User: The target is EKC/KEOPS complex subunit CGI121 from Torulaspora globosa.

Target sequence: MSSINRCYTVLPQFPDYTVSISLFEDVSNAQELRSKVAELPFALIDARAICSREQLLSAIYRALVEVSYNKRRTKSLHSECLLCLSPSSNIGEAFKNFGLKDDCKTLIAVQILGPNDQNAVERLGEEIHGREVELLDQTLQQHCDETFIRKVCGHQR

Starting minibinder: SIEEEEEELHKFHRKFWQIILRILESSDPSALSEFKELFKEYMKAMDQYLKELEEEKKKEKKR

Co-folded model of the target and the binder:
Amino acid sequence: MSSINRCYTVLPQFPDYTVSISLFEDVSNAQELRSKVAELPFALIDARAICSREQLLSAIYRALVEVSYNKRRTKSLHSECLLCLSPSSNIGEAFKNFGLKDDCKTLIAVQILGPNDQNAVERLGEEIHGREVELLDQTLQQHCDETFIRKVCGHQR
Amino acid sequence: SIEEEEEELHKFHRKFWQIILRILESSDPSALSEFKELFKEYMKAMDQYLKELEEEKKKEKKR
Repeated sequence: MSSINRCYTVLPQFPDYTVSISLFEDVSNAQELRSKVAELPFALIDARAICSREQLLSAIYRALVEVSYNKRRTKSLHSECLLCLSPSSNIGEAFKNFGLKDDCKTLIAVQILGPNDQNAVERLGEEIHGREVELLDQTLQQHCDETFIRKVCGHQR
Repeated sequence: SIEEEEEELHKFHRKFWQIILRILESSDPSALSEFKELFKEYMKAMDQYLKELEEEKKKEKKR
């Protein structure tokens, strides 16, 4: 059921989990997605903040470790990914800066699939109304935005 | 300690963002290579953090 465009990987430290990372362009329903994000079985990230796969993988690994060892600070594994992307430990700031906005046209969906989560991949395509594109560093860099990144990270300076 | 490893991981994330800005400003190929090397070091730091969490969990089970 995997799209040819998606990035699937397994972190060696969590061999029972498959990480799925998807990039969607021309998204038409960001407002709807944002309104129900807490009920969705994936994380939704503003693509303007992301320029590499390693950036995402670092946050996903940290989130898996935090949740697995009862150090979760947010409501879910997927929301923990958003916190782990942020250079700041402020939860509200992390969601504001990296989470989906109503006007997002390009988004990244992260899904961490446990051993019995075979159906969840198809839900990404059903829920997200947009065009799934190949997830490469080059494609990510086409959408990431220097002005946006300076805004979300500028407070650290 | 766990808290020391957590602080180290936050430092890595801040460094990630600095290099990301350099990639965007200059399209410098060396900045992307530097970022990927930093990612490797982060993964080593994560492995140490995981080890300390596992050790703490074992101590809690003994109590």

Model: The structures and binding effects here are all computed, so experiments might show something different.

User: The first candidate has phenylalanine in place of the binder's Leu53, which rests against the target's Tyr69 and Lys71. What happens?

Model: The mutation is predicted to be harmless, and the starting design remains the running best. The ring keeps both partners and reaches target Val65, but binder Tyr42 and Glu54 lose hydrogen bonds, possibly offsetting that gain.

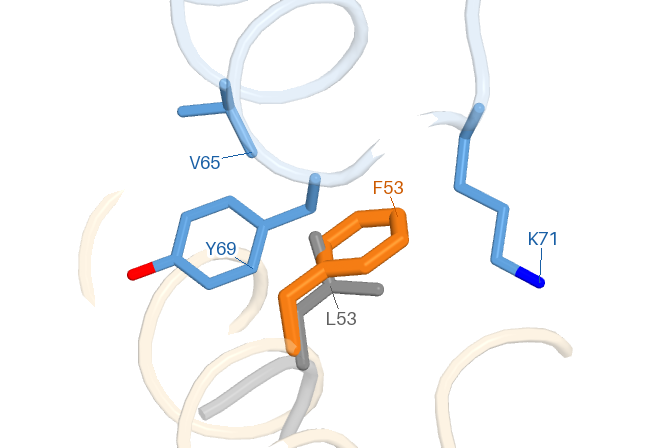
Phenylalanine in place of Leu53 near Val65, Tyr69 and Lys71, with the old side chain gray, the new one orange and target residues blue. Only one of the repeated predictions is pictured each time, with dashes for its possible hydrogen bonds; a bond that most other predictions lack is treated as absent in the text.

User: What about asparagine in place of His10 and lysine in place of the binder's Glu54? The histidine grazes target Arg62, while the glutamate lies against target Tyr69 and hydrogen-bonds to it.

Model: Predicted affinity is higher, and both mutations are carried forward. Asn10 hydrogen-bonds to Arg62, and Lys54 stays against Tyr69 without the bond. Asparagine's amide may suit arginine well, though either mutation could be responsible.

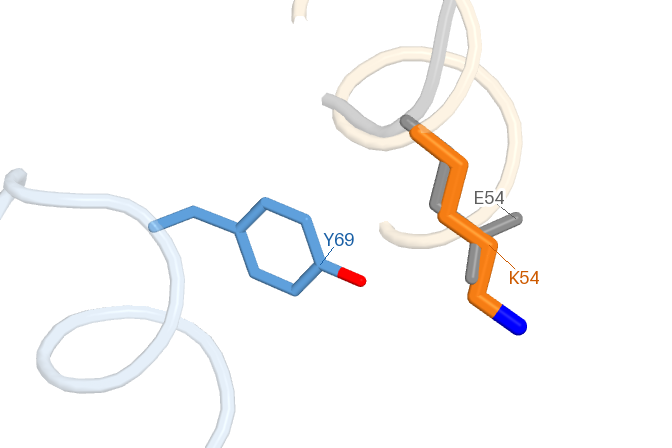
Lysine in place of binder Glu54, beside target Tyr69.

User: Now phenylalanine in place of Trp17 and glutamine in place of Met46. The tryptophan sits among target Pro87, Phe98, Ile149 and Cys153 and hydrogen-bonds to Leu85's backbone. The methionine covers target Tyr61, Arg62 and Val65.

Model: This candidate ranks worse than the running best. Phe17 keeps the nonpolar neighbors but lacks the ring NH for that bond, and the polar Gln46 loses Val65. Either loss could explain the drop.

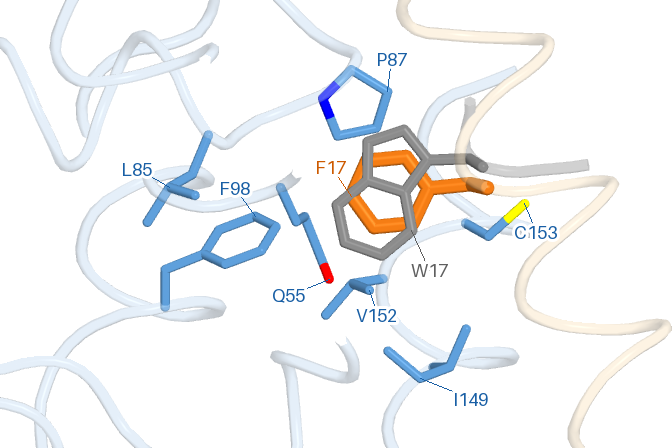
Phenylalanine in place of Trp17, with target Leu85, Pro87, Phe98, Ile149 and Cys153.

User: And aspartate in place of Met46, with tryptophan in place of Asp47, which hydrogen-bonds to target Gln13 and Tyr61?

Model: Predicted affinity is far lower. No reliable binding arrangement emerges, so contacts cannot explain it. Burying a charge at 46 could be costly, as could replacing a small polar partner with a bulky ring.

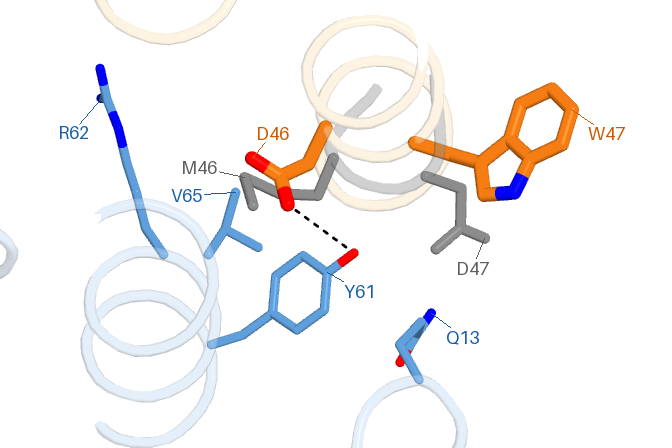
Aspartate in place of Met46 and tryptophan in place of Asp47, with target Gln13, Tyr61, Arg62 and Val65.

User: How does valine in place of Leu21 fare? The leucine touches target Ile149 and Arg150.

Model: It ranks about level, so the leucine stays. The shorter valine reaches only Arg150, suggesting that the Ile149 contact adds little here.

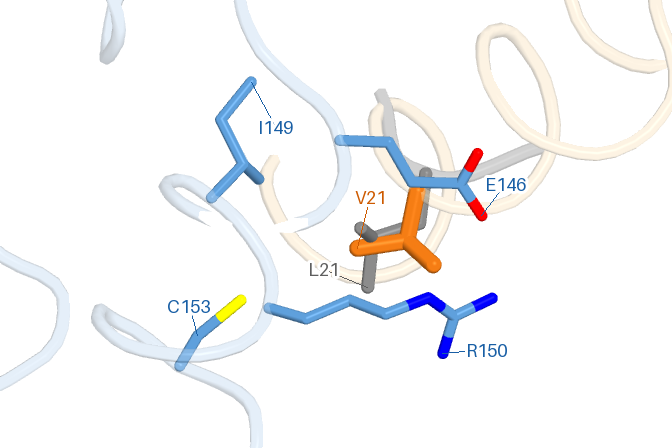
Valine in place of Leu21, near target Ile149 and Arg150.

User: Suppose we put proline in place of Met46, over the target's Tyr61, Arg62 and Val65, and phenylalanine in place of Leu53, by its Tyr69 and Lys71.

Model: The pair is predicted to weaken binding greatly, and the binder cannot be placed with confidence. Phenylalanine alone was tolerated earlier, so suspicion falls on proline, which tends to disrupt helices.

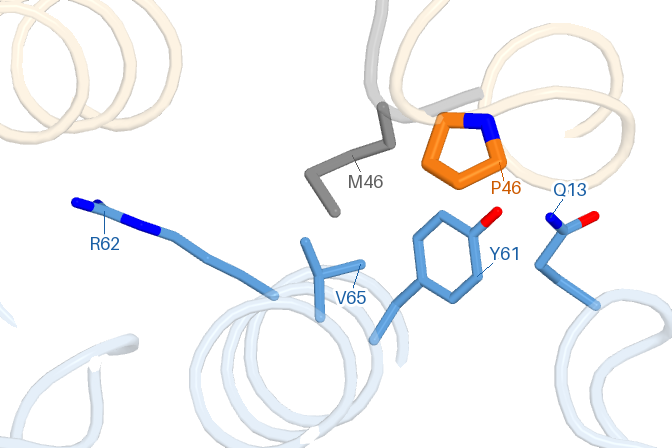
Proline in place of Met46, with target Tyr61, Arg62 and Val65.

User: What does lysine in place of Leu53 do at that Tyr69 and Lys71 site?

Model: It is inferior by the score. Lys53 keeps Tyr69 and hydrogen-bonds to target Asn70 but leaves Lys71, while binder Glu6 switches its salt bridge from Lys71 to Arg62. A positive charge probably suits Lys71's surroundings less than a nonpolar group does.

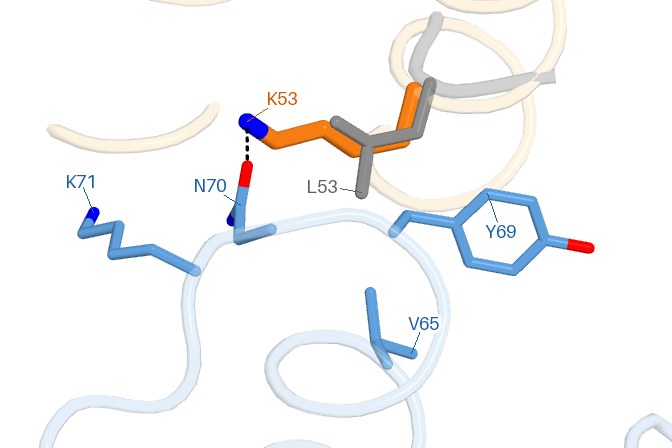
Lysine in place of Leu53, with target Tyr69, Asn70 and Lys71.

User: And glycine in place of the same Leu53?

Model: That candidate ranks far worse. Glycine only brushes Tyr69, and new hydrogen bonds from binder Leu50 and Lys57 do not compensate. It likely costs both nonpolar coverage and helix stability.

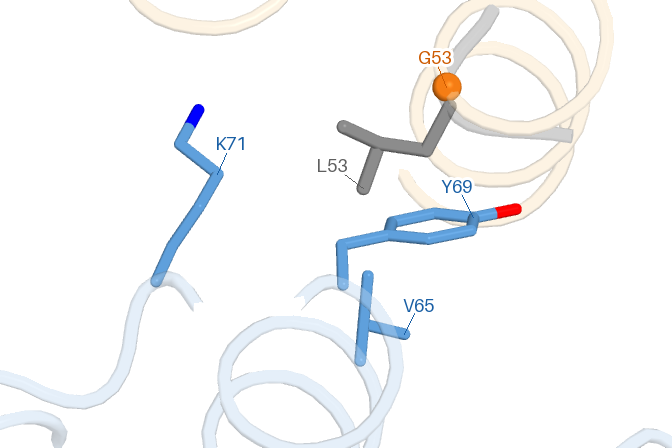
Glycine in place of Leu53, near target Val65, Tyr69 and Lys71.

User: Next is tyrosine in place of Phe39, which lies against the target's Glu54, Leu57 and Ser58.

Model: Predicted affinity is essentially unchanged, and the mutation is not kept. Tyr39 retains Glu54 and Ser58 but loses Leu57, and its hydroxyl finds no hydrogen-bond partner on the target.

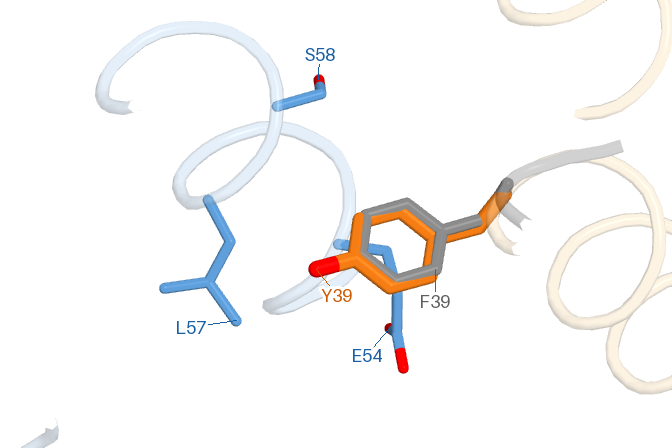
Tyrosine in place of Phe39, with target Glu54, Leu57 and Ser58.

User: Does arginine in place of Lys54, which leans on target Tyr69, matter?

Model: Hardly, by the score, so the lysine remains. Arginine keeps the contact and adds a hydrogen bond to Tyr69. The original glutamate also made one, so that bond appears to count for little.

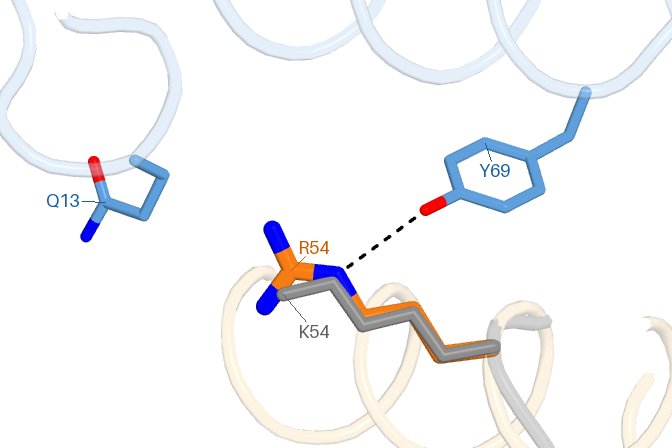
Arginine in place of Lys54, with target Gln13 and Tyr69.

User: What about alanine in place of Ile20, which touches target Gln55, plus leucine in place of Met46, on target Tyr61, Arg62 and Val65?

Model: Together they are predicted to strengthen binding, giving a new running best. Ala20 meets target Cys51, and Leu46 keeps the methionine's partners. Binder Trp17 gains target Val152, while binder His13 trades bonds to the Leu85 and Ser86 backbone for contact with Ser58. A smaller residue at 20 may let the helix settle, or leucine may fit more snugly; their effects are not separated.

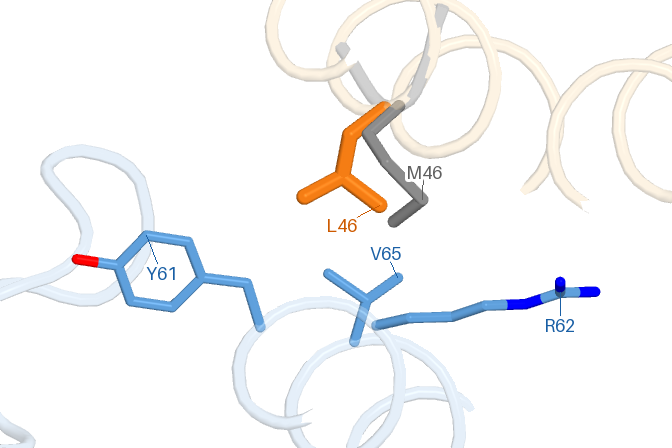
Leucine in place of Met46, against target Tyr61, Arg62 and Val65.

User: Consider serine in place of Asn10 and tryptophan in place of Phe16. The asparagine hydrogen-bonds to target Arg62, and the phenylalanine contacts target Glu54, Gln55 and Ser58.

Model: These mutations are predicted to be harmful. Ser10 has no lasting partner, and Trp16 retains only Ser58. Serine may be too short, tryptophan too bulky, or both.

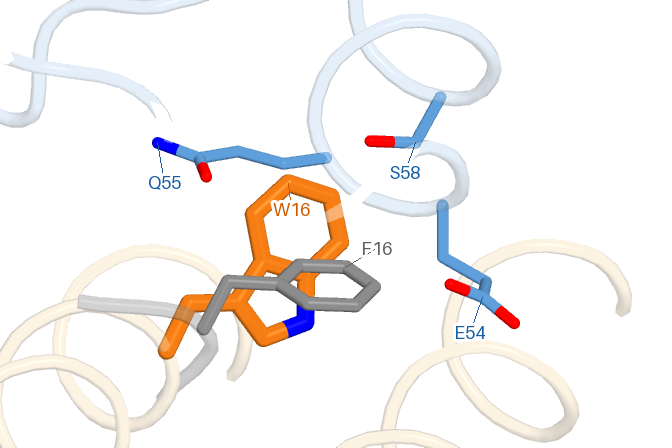
Tryptophan in place of Phe16, with target Glu54, Gln55 and Ser58.

User: How about asparagine in place of both Asp47 and Tyr49? The aspartate hydrogen-bonds to target Gln13. The tyrosine lies along target Val65 and Glu66, hydrogen-bonding to the latter.

Model: The candidate is far inferior by the score. Asn47 only skims Gln13 and Asn49 only skims Val65, while binder Glu6 moves from target Lys71 to Arg73 and Ser89. Losing the ring and the polar links probably loosens this helix's hold, though neither mutation is isolated.

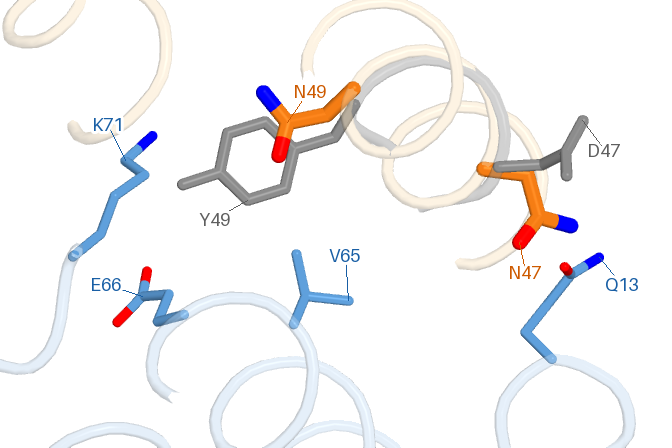
Asparagines in place of Asp47 and Tyr49, with target Gln13, Val65 and Glu66.

User: What happens with tyrosine in place of Leu21, now touching target Ile149, Arg150 and Cys153?

Model: It is predicted to be harmless but is not adopted. The ring swaps those partners for target Gly154, hydrogen-bonding to its backbone. With valine also tolerated, this position seems undemanding.

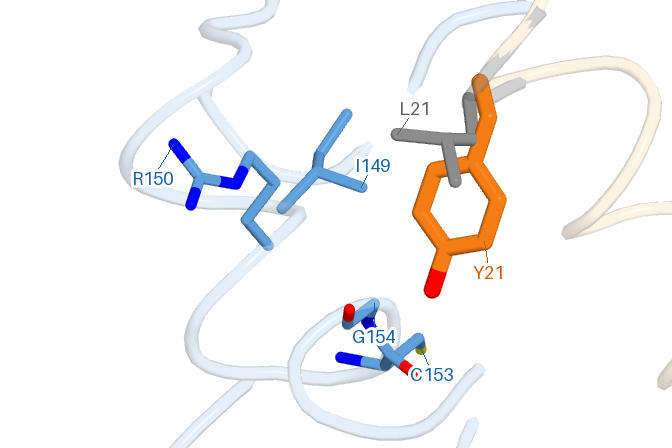
Tyrosine in place of Leu21, with target Ile149, Arg150, Cys153 and Gly154.

User: And histidine in place of Phe39, currently against the target's Glu54, Leu57, Ser58 and Tyr61?

Model: This ranks better and becomes the running best. His39 stays against Glu54 and Tyr61, and hydrogen-bonds to Ser58 and the Glu54 backbone. Its ring nitrogens apparently satisfy polar groups that neither phenylalanine nor tyrosine engaged.

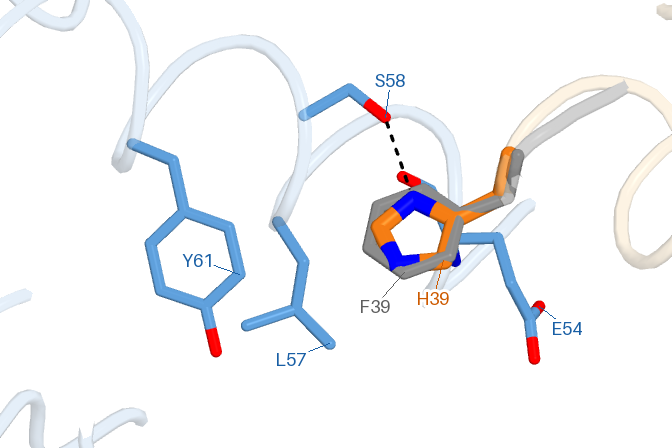
Histidine in place of Phe39, with target Glu54, Leu57, Ser58 and Tyr61.

User: Take aspartate in place of Ala20 and threonine in place of Tyr42. The alanine lightly touches target Cys51 and Ile149, and the tyrosine rests on target Ser58, hydrogen-bonding to its backbone.

Model: Predicted affinity is much lower. Asp20 contacts Cys51 and hydrogen-bonds to target Gln55, while Thr42 touches Ser58 without the bond. That bond has vanished before without harm, so likelier causes are a charge in largely nonpolar surroundings or the missing ring.

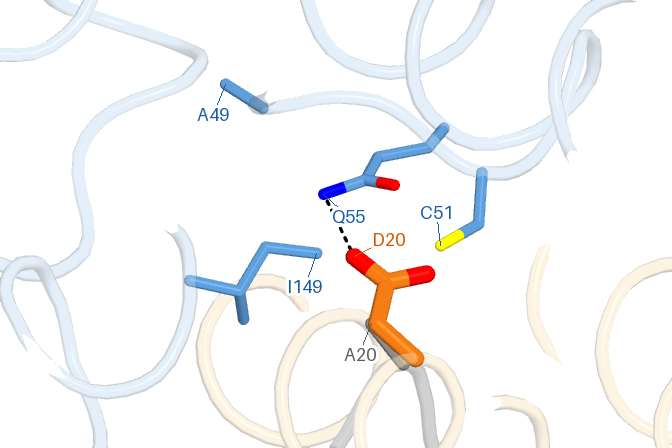
Aspartate in place of Ala20, with target Ala49, Cys51, Gln55 and Ile149.

User: What of threonine in place of His13, with tyrosine in place of Leu21? The histidine touches target Ala59 and hydrogen-bonds to Cys84's backbone; the leucine meets target Arg150 and Cys153.

Model: The candidate ranks about even, and neither mutation is kept. Thr13 contacts target Pro87 instead, and Tyr21 keeps the leucine's partners. Since tyrosine alone was neutral earlier, the histidine's bond looks dispensable.

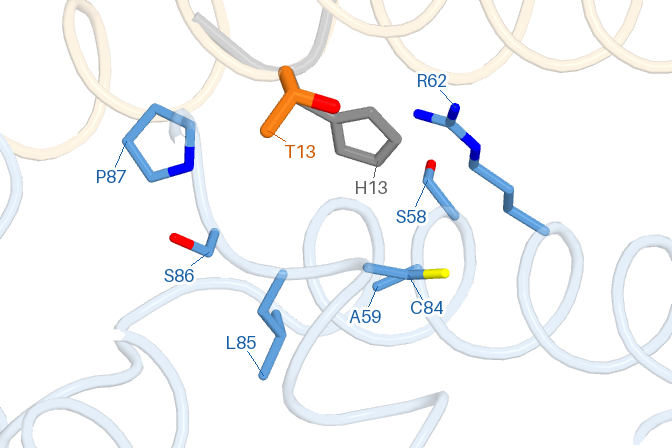
Threonine in place of His13, with target Ala59, Cys84 and Pro87.

User: Which design is best overall, and what does this target want?

Model: The best carries Asn10, Ala20, His39, Leu46 and Lys54. It ranks far better than the start, with a confidently predicted interface.

Final sequence: SIEEEEEELNKFHRKFWQIALRILESSDPSALSEFKELHKEYMKALDQYLKELKEEKKKEKKR

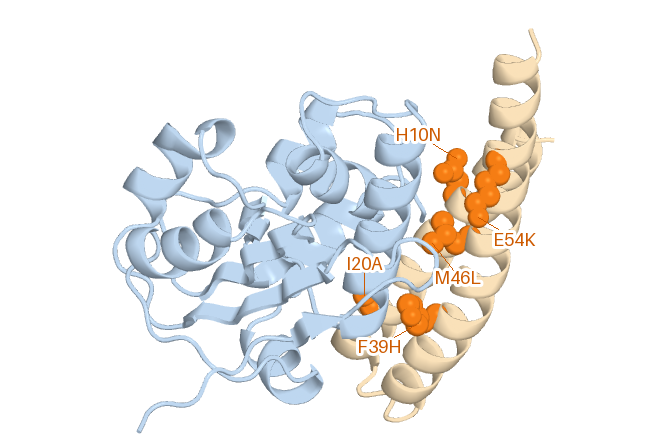
The final complex, with the target pale blue, the binder pale orange and the mutated side chains as orange spheres.

The clearest predicted preferences are for a compact hydrogen-bonding ring at binder position 39, beside target Glu54 and Ser58, and a sizable nonpolar residue at 53, against target Tyr69 and Lys71.

On evidence from paired mutations, the predictions also favor Trp17 in the pocket around target Phe98, leucine at 46 over target Tyr61, Arg62 and Val65, and alanine at 20. They likewise support keeping Phe16, Tyr42 and Tyr49 for coverage, with Asn10 and Asp47 bonding to target Arg62 and Gln13. Position 21 tolerates variety, 13 appears to accept threonine, and 54 takes lysine or arginine.

The predictions argue against glycine or lysine at 53 and, less directly, against proline or polar residues at 46 and a negative charge at 20.